The target is a DUF4476 domain-containing protein from Hymenobacter sp. CRA2.

Target sequence: MRARSFDDQKVVLAKQALAETDINSEDLRRLLSGIDFDRGRLELAKFAYAHVADRHNFYRVYDVFTFDASVREMQQYIEQNRGA

Starting nanobody, numbered sequentially along the chain: EVQLLESGGGLVQPGGSLRLSCAASGRTSSIRVMGWFRQAPGKGREFVATISWRSGGTYYGDSVKGRFTISRDNSKNTAYLQMNSLRAEDTAVYYCAAIVLFSADSPGGGSSLYWGQGTQVTVSS

Folding the sequences together gives this model.
Amino acid sequence: MRARSFDDQKVVLAKQALAETDINSEDLRRLLSGIDFDRGRLELAKFAYAHVADRHNFYRVYDVFTFDASVREMQQYIEQNRGA
Amino acid sequence: EVQLLESGGGLVQPGGSLRLSCAASGRTSSIRVMGWFRQAPGKGREFVATISWRSGGTYYGDSVKGRFTISRDNSKNTAYLQMNSLRAEDTAVYYCAAIVLFSADSPGGGSSLYWGQGTQVTVSS
């Protein structure tokens, strides 16, 4: 699917950038807003979680997701990776 | 914010060479990665190459490895894509991209993915 492929390339680029620096929750939210579909947003958000400096503000990210199921999936990921 | 200005596209014969440039302006100190993607008619956007801005580490798509070289000039805030041994299948619109990440301490925030407008490369006899 063309749209999914385009998100995949954005996610690759963003992951390479995050390997070099931490990010705050608000800036992660802005970065995720550039991804078109929740599948890509979830992939990037899960990867980025270890790089978020202010995790207590992470709830601010949830507004980028189109579907409530995506929010629940991210919350489950955080619970399974507590302390990461 | 960051603006990307692409140049260097054009018409070239198979086996020829072309050099693309992508000049960044604005809050360029927060650029972390720059790169190139391409889109041929009727196809999805394909990864071409990236360069890590601070370290200079480079990554290439399999279809261009050995033929294309990405580089940067930090003094000009510009990334370059040297394209050698060009083939018909390299015909595409080439897009520059940048990832900007601001730390928690940066006023104004603005981490984002930025795209250039695209430049046409046509490889034809």

Every structure and binding outcome here is a computed prediction, and none has been measured.

## Trial 1: A104G+L113W

Both changes fall in the nanobody's CDR3, where A104 rests against the target's N24, and L113 against its K10 and L13. The modelled interface improves, making this the current lead.

G104 hydrogen-bonds to N24 through its backbone. W113 keeps the leucine's partners, adds target A14, L31 and G34, and hydrogen-bonds to L31's backbone. The broad ring probably covers this largely nonpolar patch better, though either change could contribute.

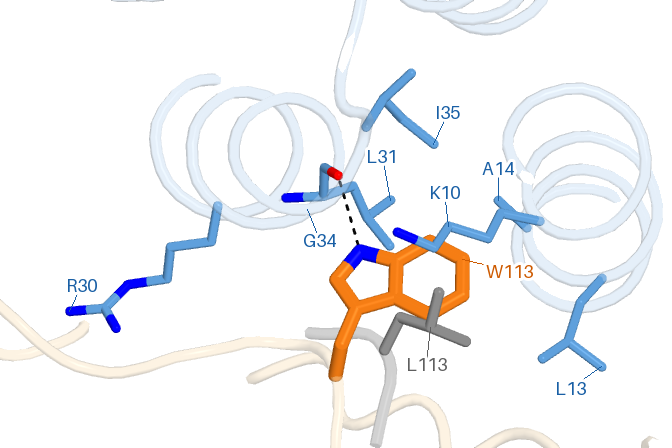
L113W beside target K10, L13, A14, L31 and G34, with the old side chain gray, the new one orange and target residues blue. Only one of the repeated predictions is pictured each time, with dashes for its possible hydrogen bonds; the discussion ignores those that don't recur across predictions.

## Trial 2: S55E+S112A

In CDR2, S55 hydrogen-bonds to target E20, while CDR3's S112 lies against target R30 and L31. The modelled interface holds steady, and the current lead stays.

E55 touches E20 without the hydrogen bond. A112 keeps its neighbors and gains a backbone hydrogen bond with R30, so losses and gains may cancel.

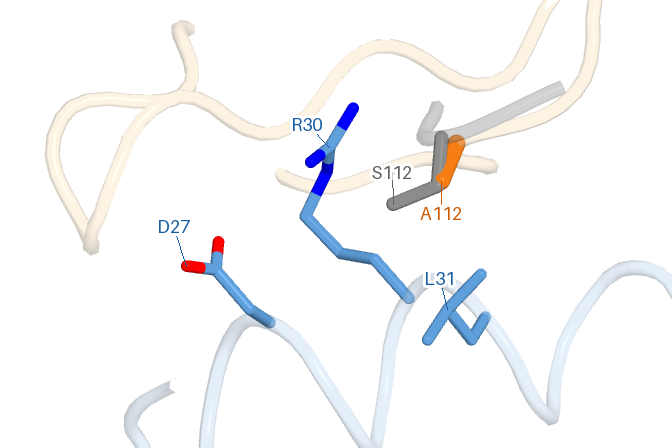
S112A near target D27, R30 and L31.

## Trial 3: F102D+S106G

Within CDR3, F102's backbone hydrogen-bonds to target D27, and S106 grazes target R30. There is no real change in the modelled interface.

D102 only brushes D27, and G106 has no lasting contact. Neither original side chain seems essential.

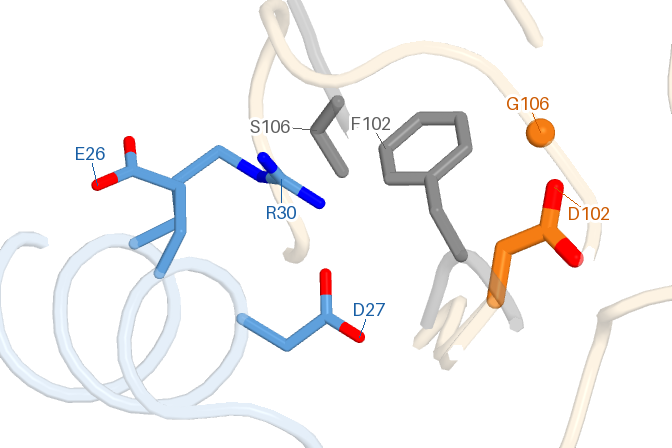
F102D+S106G with target E26, D27 and R30.

## Trial 4: V33T+I99R

CDR1's V33 touches target L13, Q16 and A17, and CDR3's I99 sits among target L13, A14, A17 and L31. The modelled interface deteriorates sharply.

No reliable binding arrangement emerges. A likely cause is the long, charged arginine in a hydrophobic site, although threonine adds polarity too.

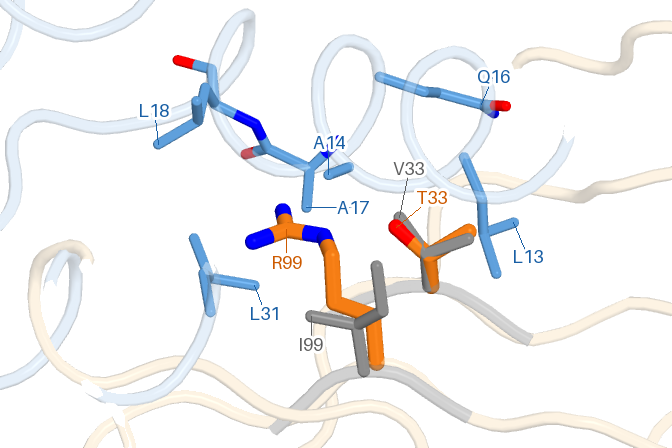
V33T+I99R laid onto the earlier design's pose, near target L13, A14, Q16, A17 and L31.

## Trial 5: V33T+S52E

The same change at V33 is paired with one at CDR2's S52, which hydrogen-bonds to target Q16 and E20. Here the modelled interface deteriorates.

T33 retains only L13, and E52 loses the hydrogen bonds, perhaps repelled by E20. The complex still forms in the model with V33T, pointing to I99R as the bigger problem in trial 4.

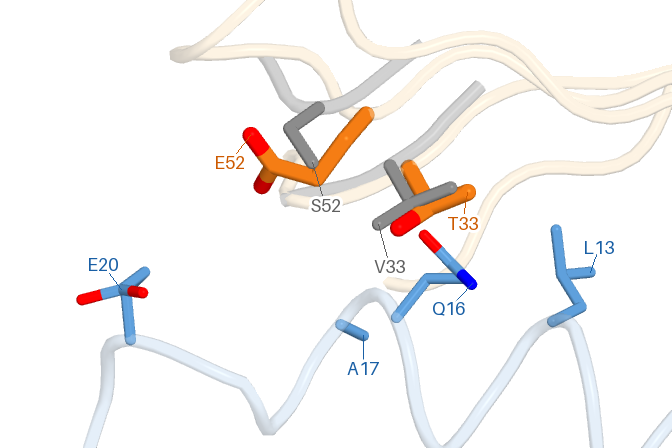
V33T+S52E beside target L13, Q16, A17 and E20.

## Trial 6: S55N+S112T

These changes replace the serine bonded to target E20 and the one against target R30 and L31. The modelled interface stays much the same.

N55 scarcely reaches E20, while T112 keeps both partners. The hydrogen bond from S55 again looks dispensable.

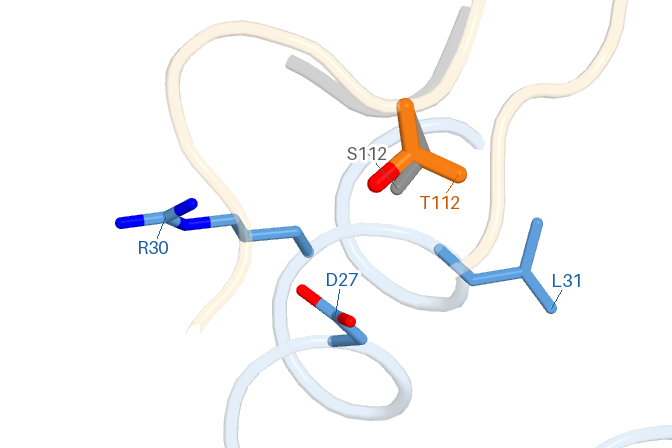
S112T next to target D27, R30 and L31.

## Trial 7: I51G+G104L

I51 in CDR2 has no stable target contact, and G104's backbone bonds to target N24. With this pair, the modelled interface deteriorates.

L104 meets target N24 and A53, but the binder's L101 and F102 lose their hold on target D27. Leucine may reshape the loop, or glycine at 51 may loosen the nanobody's fold.

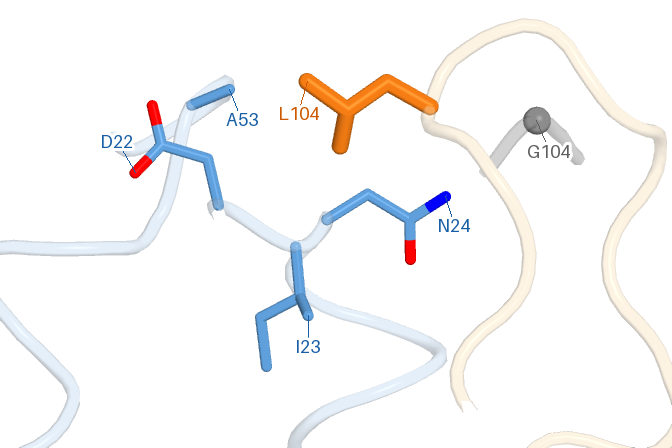
G104L among target D22, I23, N24 and A53.

## Trial 8: L101R+F102I

CDR3's L101 nestles against target I23, D27 and L31, beside F102's backbone bond to D27. The modelled interface deteriorates.

R101 forms a salt bridge with D27, and I102 leans on target R30. An exposed ion pair may be poor compensation for the lost hydrophobic contacts and backbone bond.

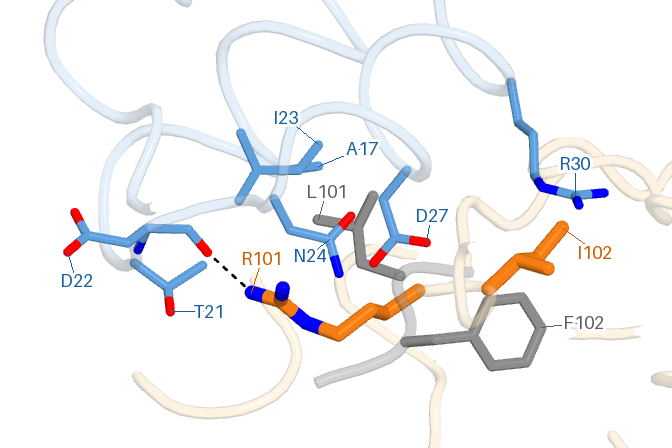
L101R+F102I with target I23, D27 and R30.

## Trial 9: L101P+W113D

L101 touches target I23, D27 and L31, while W113 spans target K10, L13, A14, L31 and G34. A steep deterioration of the modelled interface follows.

The prediction finds no convincing placement for the nanobody. Proline constrains the backbone, and aspartate swaps a large ring for a small charge, so either could be responsible.

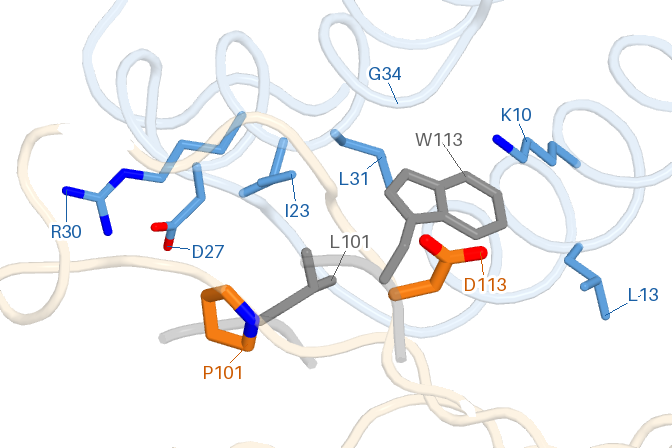
L101P+W113D near target K10, L13, I23, D27 and L31.

## Trial 10: G109L+G110N

Both CDR3 glycines only skim target R30. The modelled interface is essentially unchanged.

L109 lies against R30 and bonds to it through the backbone, while N110 brushes R30 and target S33. Extra contact at this edge apparently adds little.

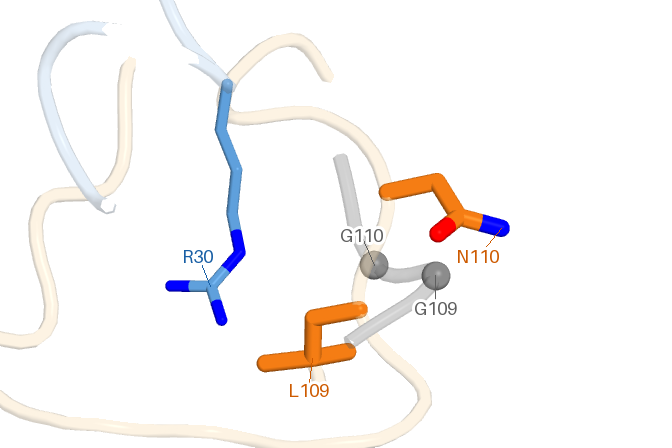
G109L+G110N beside target R30.

## Trial 11: Y59F+S112L

CDR2's Y59 rests on target Q16, and S112 on target R30 and L31. The modelled interface neither improves nor deteriorates appreciably.

F59 contacts target V12 instead. L112 adds target D27 as the binder's L101 loses it, possibly an even trade.

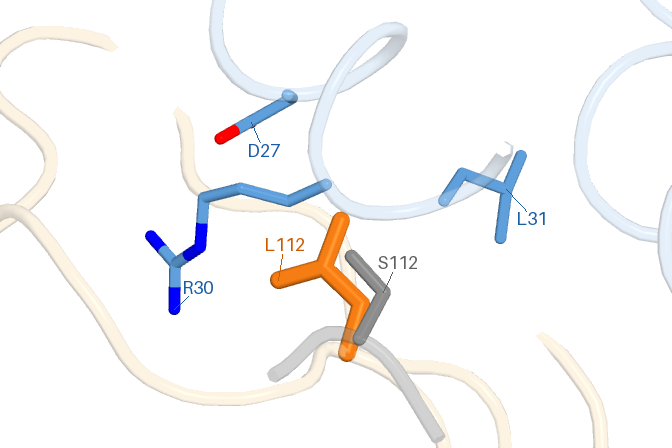
S112L against target D27, R30 and L31.

## Trial 12: F102R+S112E

F102 makes its backbone bond to target D27, and S112 adjoins target R30 and L31. This time the modelled interface deteriorates.

Despite the opposite charges nearby, R102 hardly touches D27 and E112 makes no lasting contact. These charged side chains may prefer water to the target's surface.

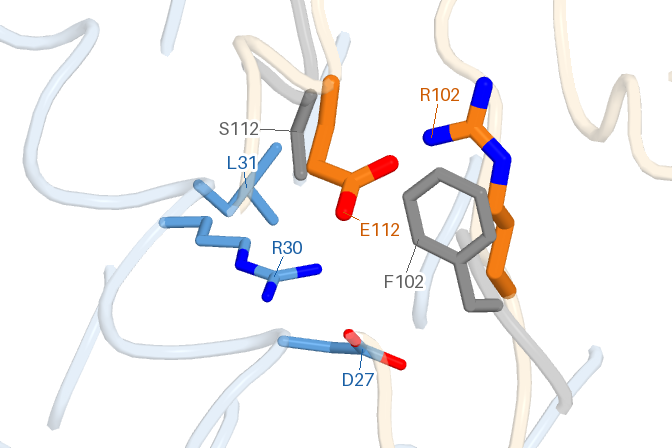
F102R+S112E near target D27, R30 and L31.

## Trial 13: S112V+W113E

S112 borders target R30 and L31, next to W113 on the patch around target L13 and L31. The result is a deterioration of the modelled interface.

V112 keeps the serine's contacts and adds target D27, but E113 merely grazes target K10. Since similar changes at 112 were tolerated, losing the tryptophan is the likelier cause.

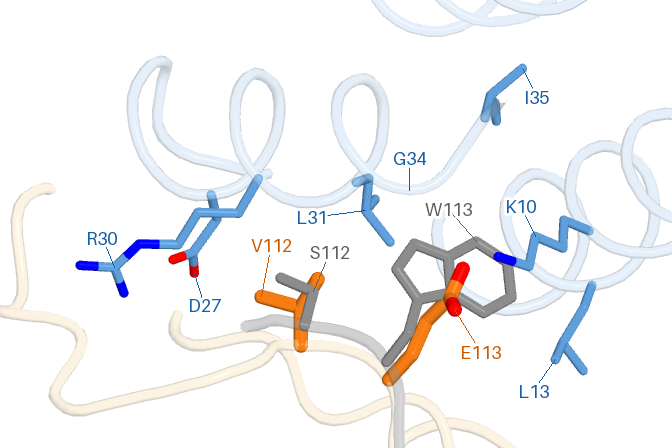
S112V+W113E with target K10, L13, D27, R30 and L31.

## Trial 14: S106Q+W113K

S106 lightly touches target R30, while W113 covers the patch from target K10 to G34. The modelled interface deteriorates severely.

No dependable pose remains. Position 106 accepted glycine earlier, so suspicion falls on the lysine, which cannot match the ring's flat surface and brings positive charge near K10.

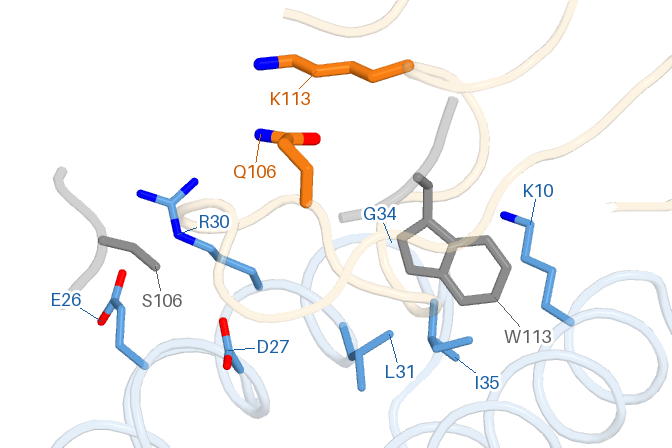
S106Q+W113K laid onto the earlier design's pose, near target K10, R30, L31 and G34.

## Trial 15: G57S+I99F

G57 in CDR2 has no consistent target contact, and I99 sits among target L13, A14, A17 and L31. The modelled interface improves greatly, and this becomes the current lead, retaining A104G+L113W.

F99 has the same partners as isoleucine, while S57 only brushes target Q16 and E20. The binder's framework gains contacts, F37 with target V12 and R45 with target Q9, and W113 now hydrogen-bonds to K10's backbone. L101 and F102 let go of target D27. The larger ring plausibly fills the space beside the small alanines better, though its effect is not isolated from G57S.

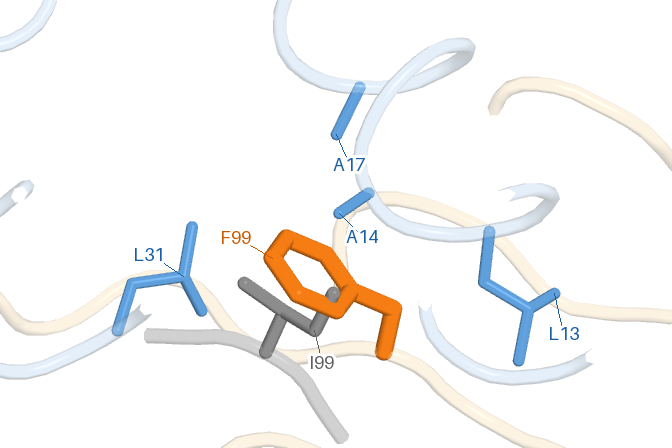
I99F among target L13, A14, A17 and L31.

## Trial 16: F99D+S103V

F99 occupies the site formed by target L13, A14, A17 and L31, while S103, also in CDR3, makes no steady contact. Against the current lead, the modelled interface deteriorates markedly.

D99 touches L13 and hydrogen-bonds to A14's backbone but loses A17 and L31. V103 stays clear of the target. A charge in this nonpolar site probably costs more than the bond returns.

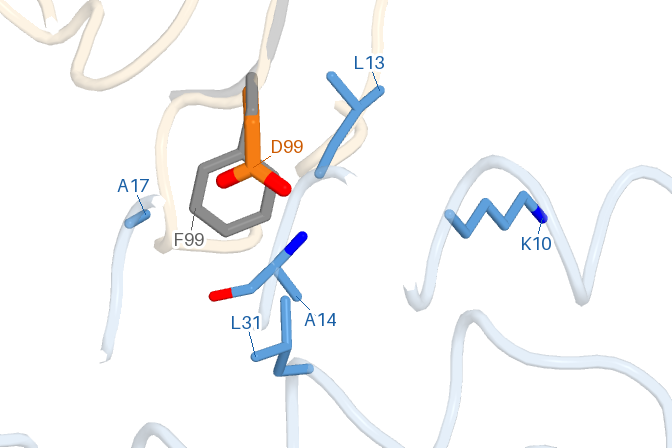
F99D with target L13, A14, A17 and L31.

## Trial 17: G104R+W113I

G104 now just grazes target D27. W113 bonds to target K10's backbone and covers K10, L13, L31, G34 and I35. The modelled interface deteriorates by a wide margin.

R104 finds no stable partner, and I113 reaches only K10 and L13. Hydrophobicity alone seems insufficient at 113, though the arginine may also hurt.

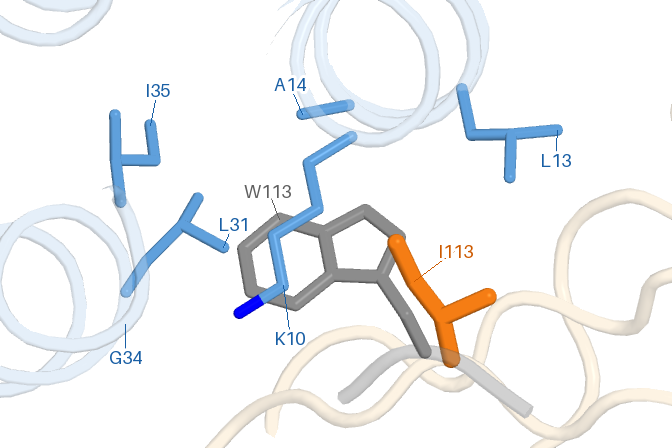
W113I near target K10, L13, L31, G34 and I35.

## Trial 18: F99L+W113L

Both rings touch target L13 and L31, with F99 extending to A14 and A17, and W113 to K10, G34 and I35. With leucine in both places, the modelled interface deteriorates heavily.

L99 keeps only L13 and A14, and L113 only K10. Neither reaches L31, suggesting that the aromatic pair's size matters.

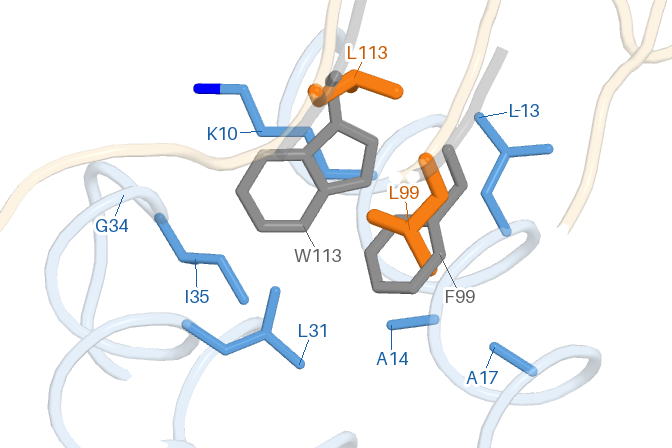
F99L+W113L with target K10, L13, A14, A17 and L31.

## What the target wants

The best design comes from trial 15 and carries G57S+I99F+A104G+L113W. Its modelled interface is confidently predicted and greatly improved over the start.

Final sequence: EVQLLESGGGLVQPGGSLRLSCAASGRTSSIRVMGWFRQAPGKGREFVATISWRSGSTYYGDSVKGRFTISRDNSKNTAYLQMNSLRAEDTAVYYCAAFVLFSGDSPGGGSSWYWGQGTQVTVSS

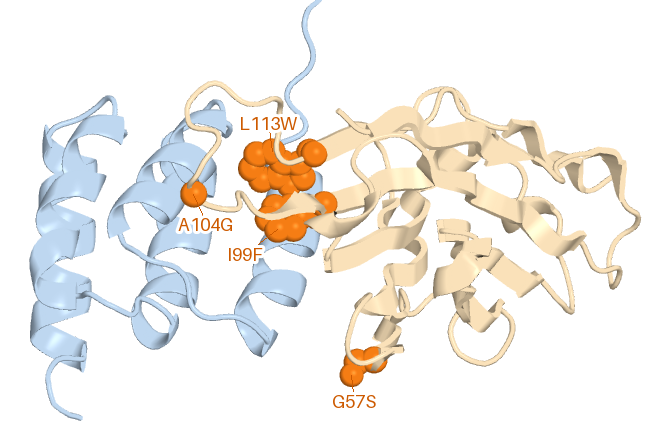
The whole final complex, with the target pale blue, the binder pale orange and side chains that differ from the start as orange spheres.

The predictions favor large aromatic side chains at binder positions 99 and 113. Phenylalanine at 99 fits among target L13, A14, A17 and L31. Tryptophan at 113 covers target K10, L13, L31, G34 and I35 and supplies a hydrogen bond to the target's backbone.

Around this pair, the favored design keeps V33 against target Q16 and A17, and small hydroxyl side chains at 50 and 52, with T50 bonding to Q16 and S52 to Q16 and E20. Framework residues F37, R45, F47 and W115 extend the interface over target F6, Q9, V12 and L13. Binder positions 55, 59, 109 and 110 look more forgiving, as does 112 with uncharged residues.

Because changes came in pairs, individual roles remain inferences. Still, the predictions argue against charged or smaller side chains at 99 and 113, an acid at 52 facing target E20, and giving up hydrophobic contact for a salt bridge at the edge.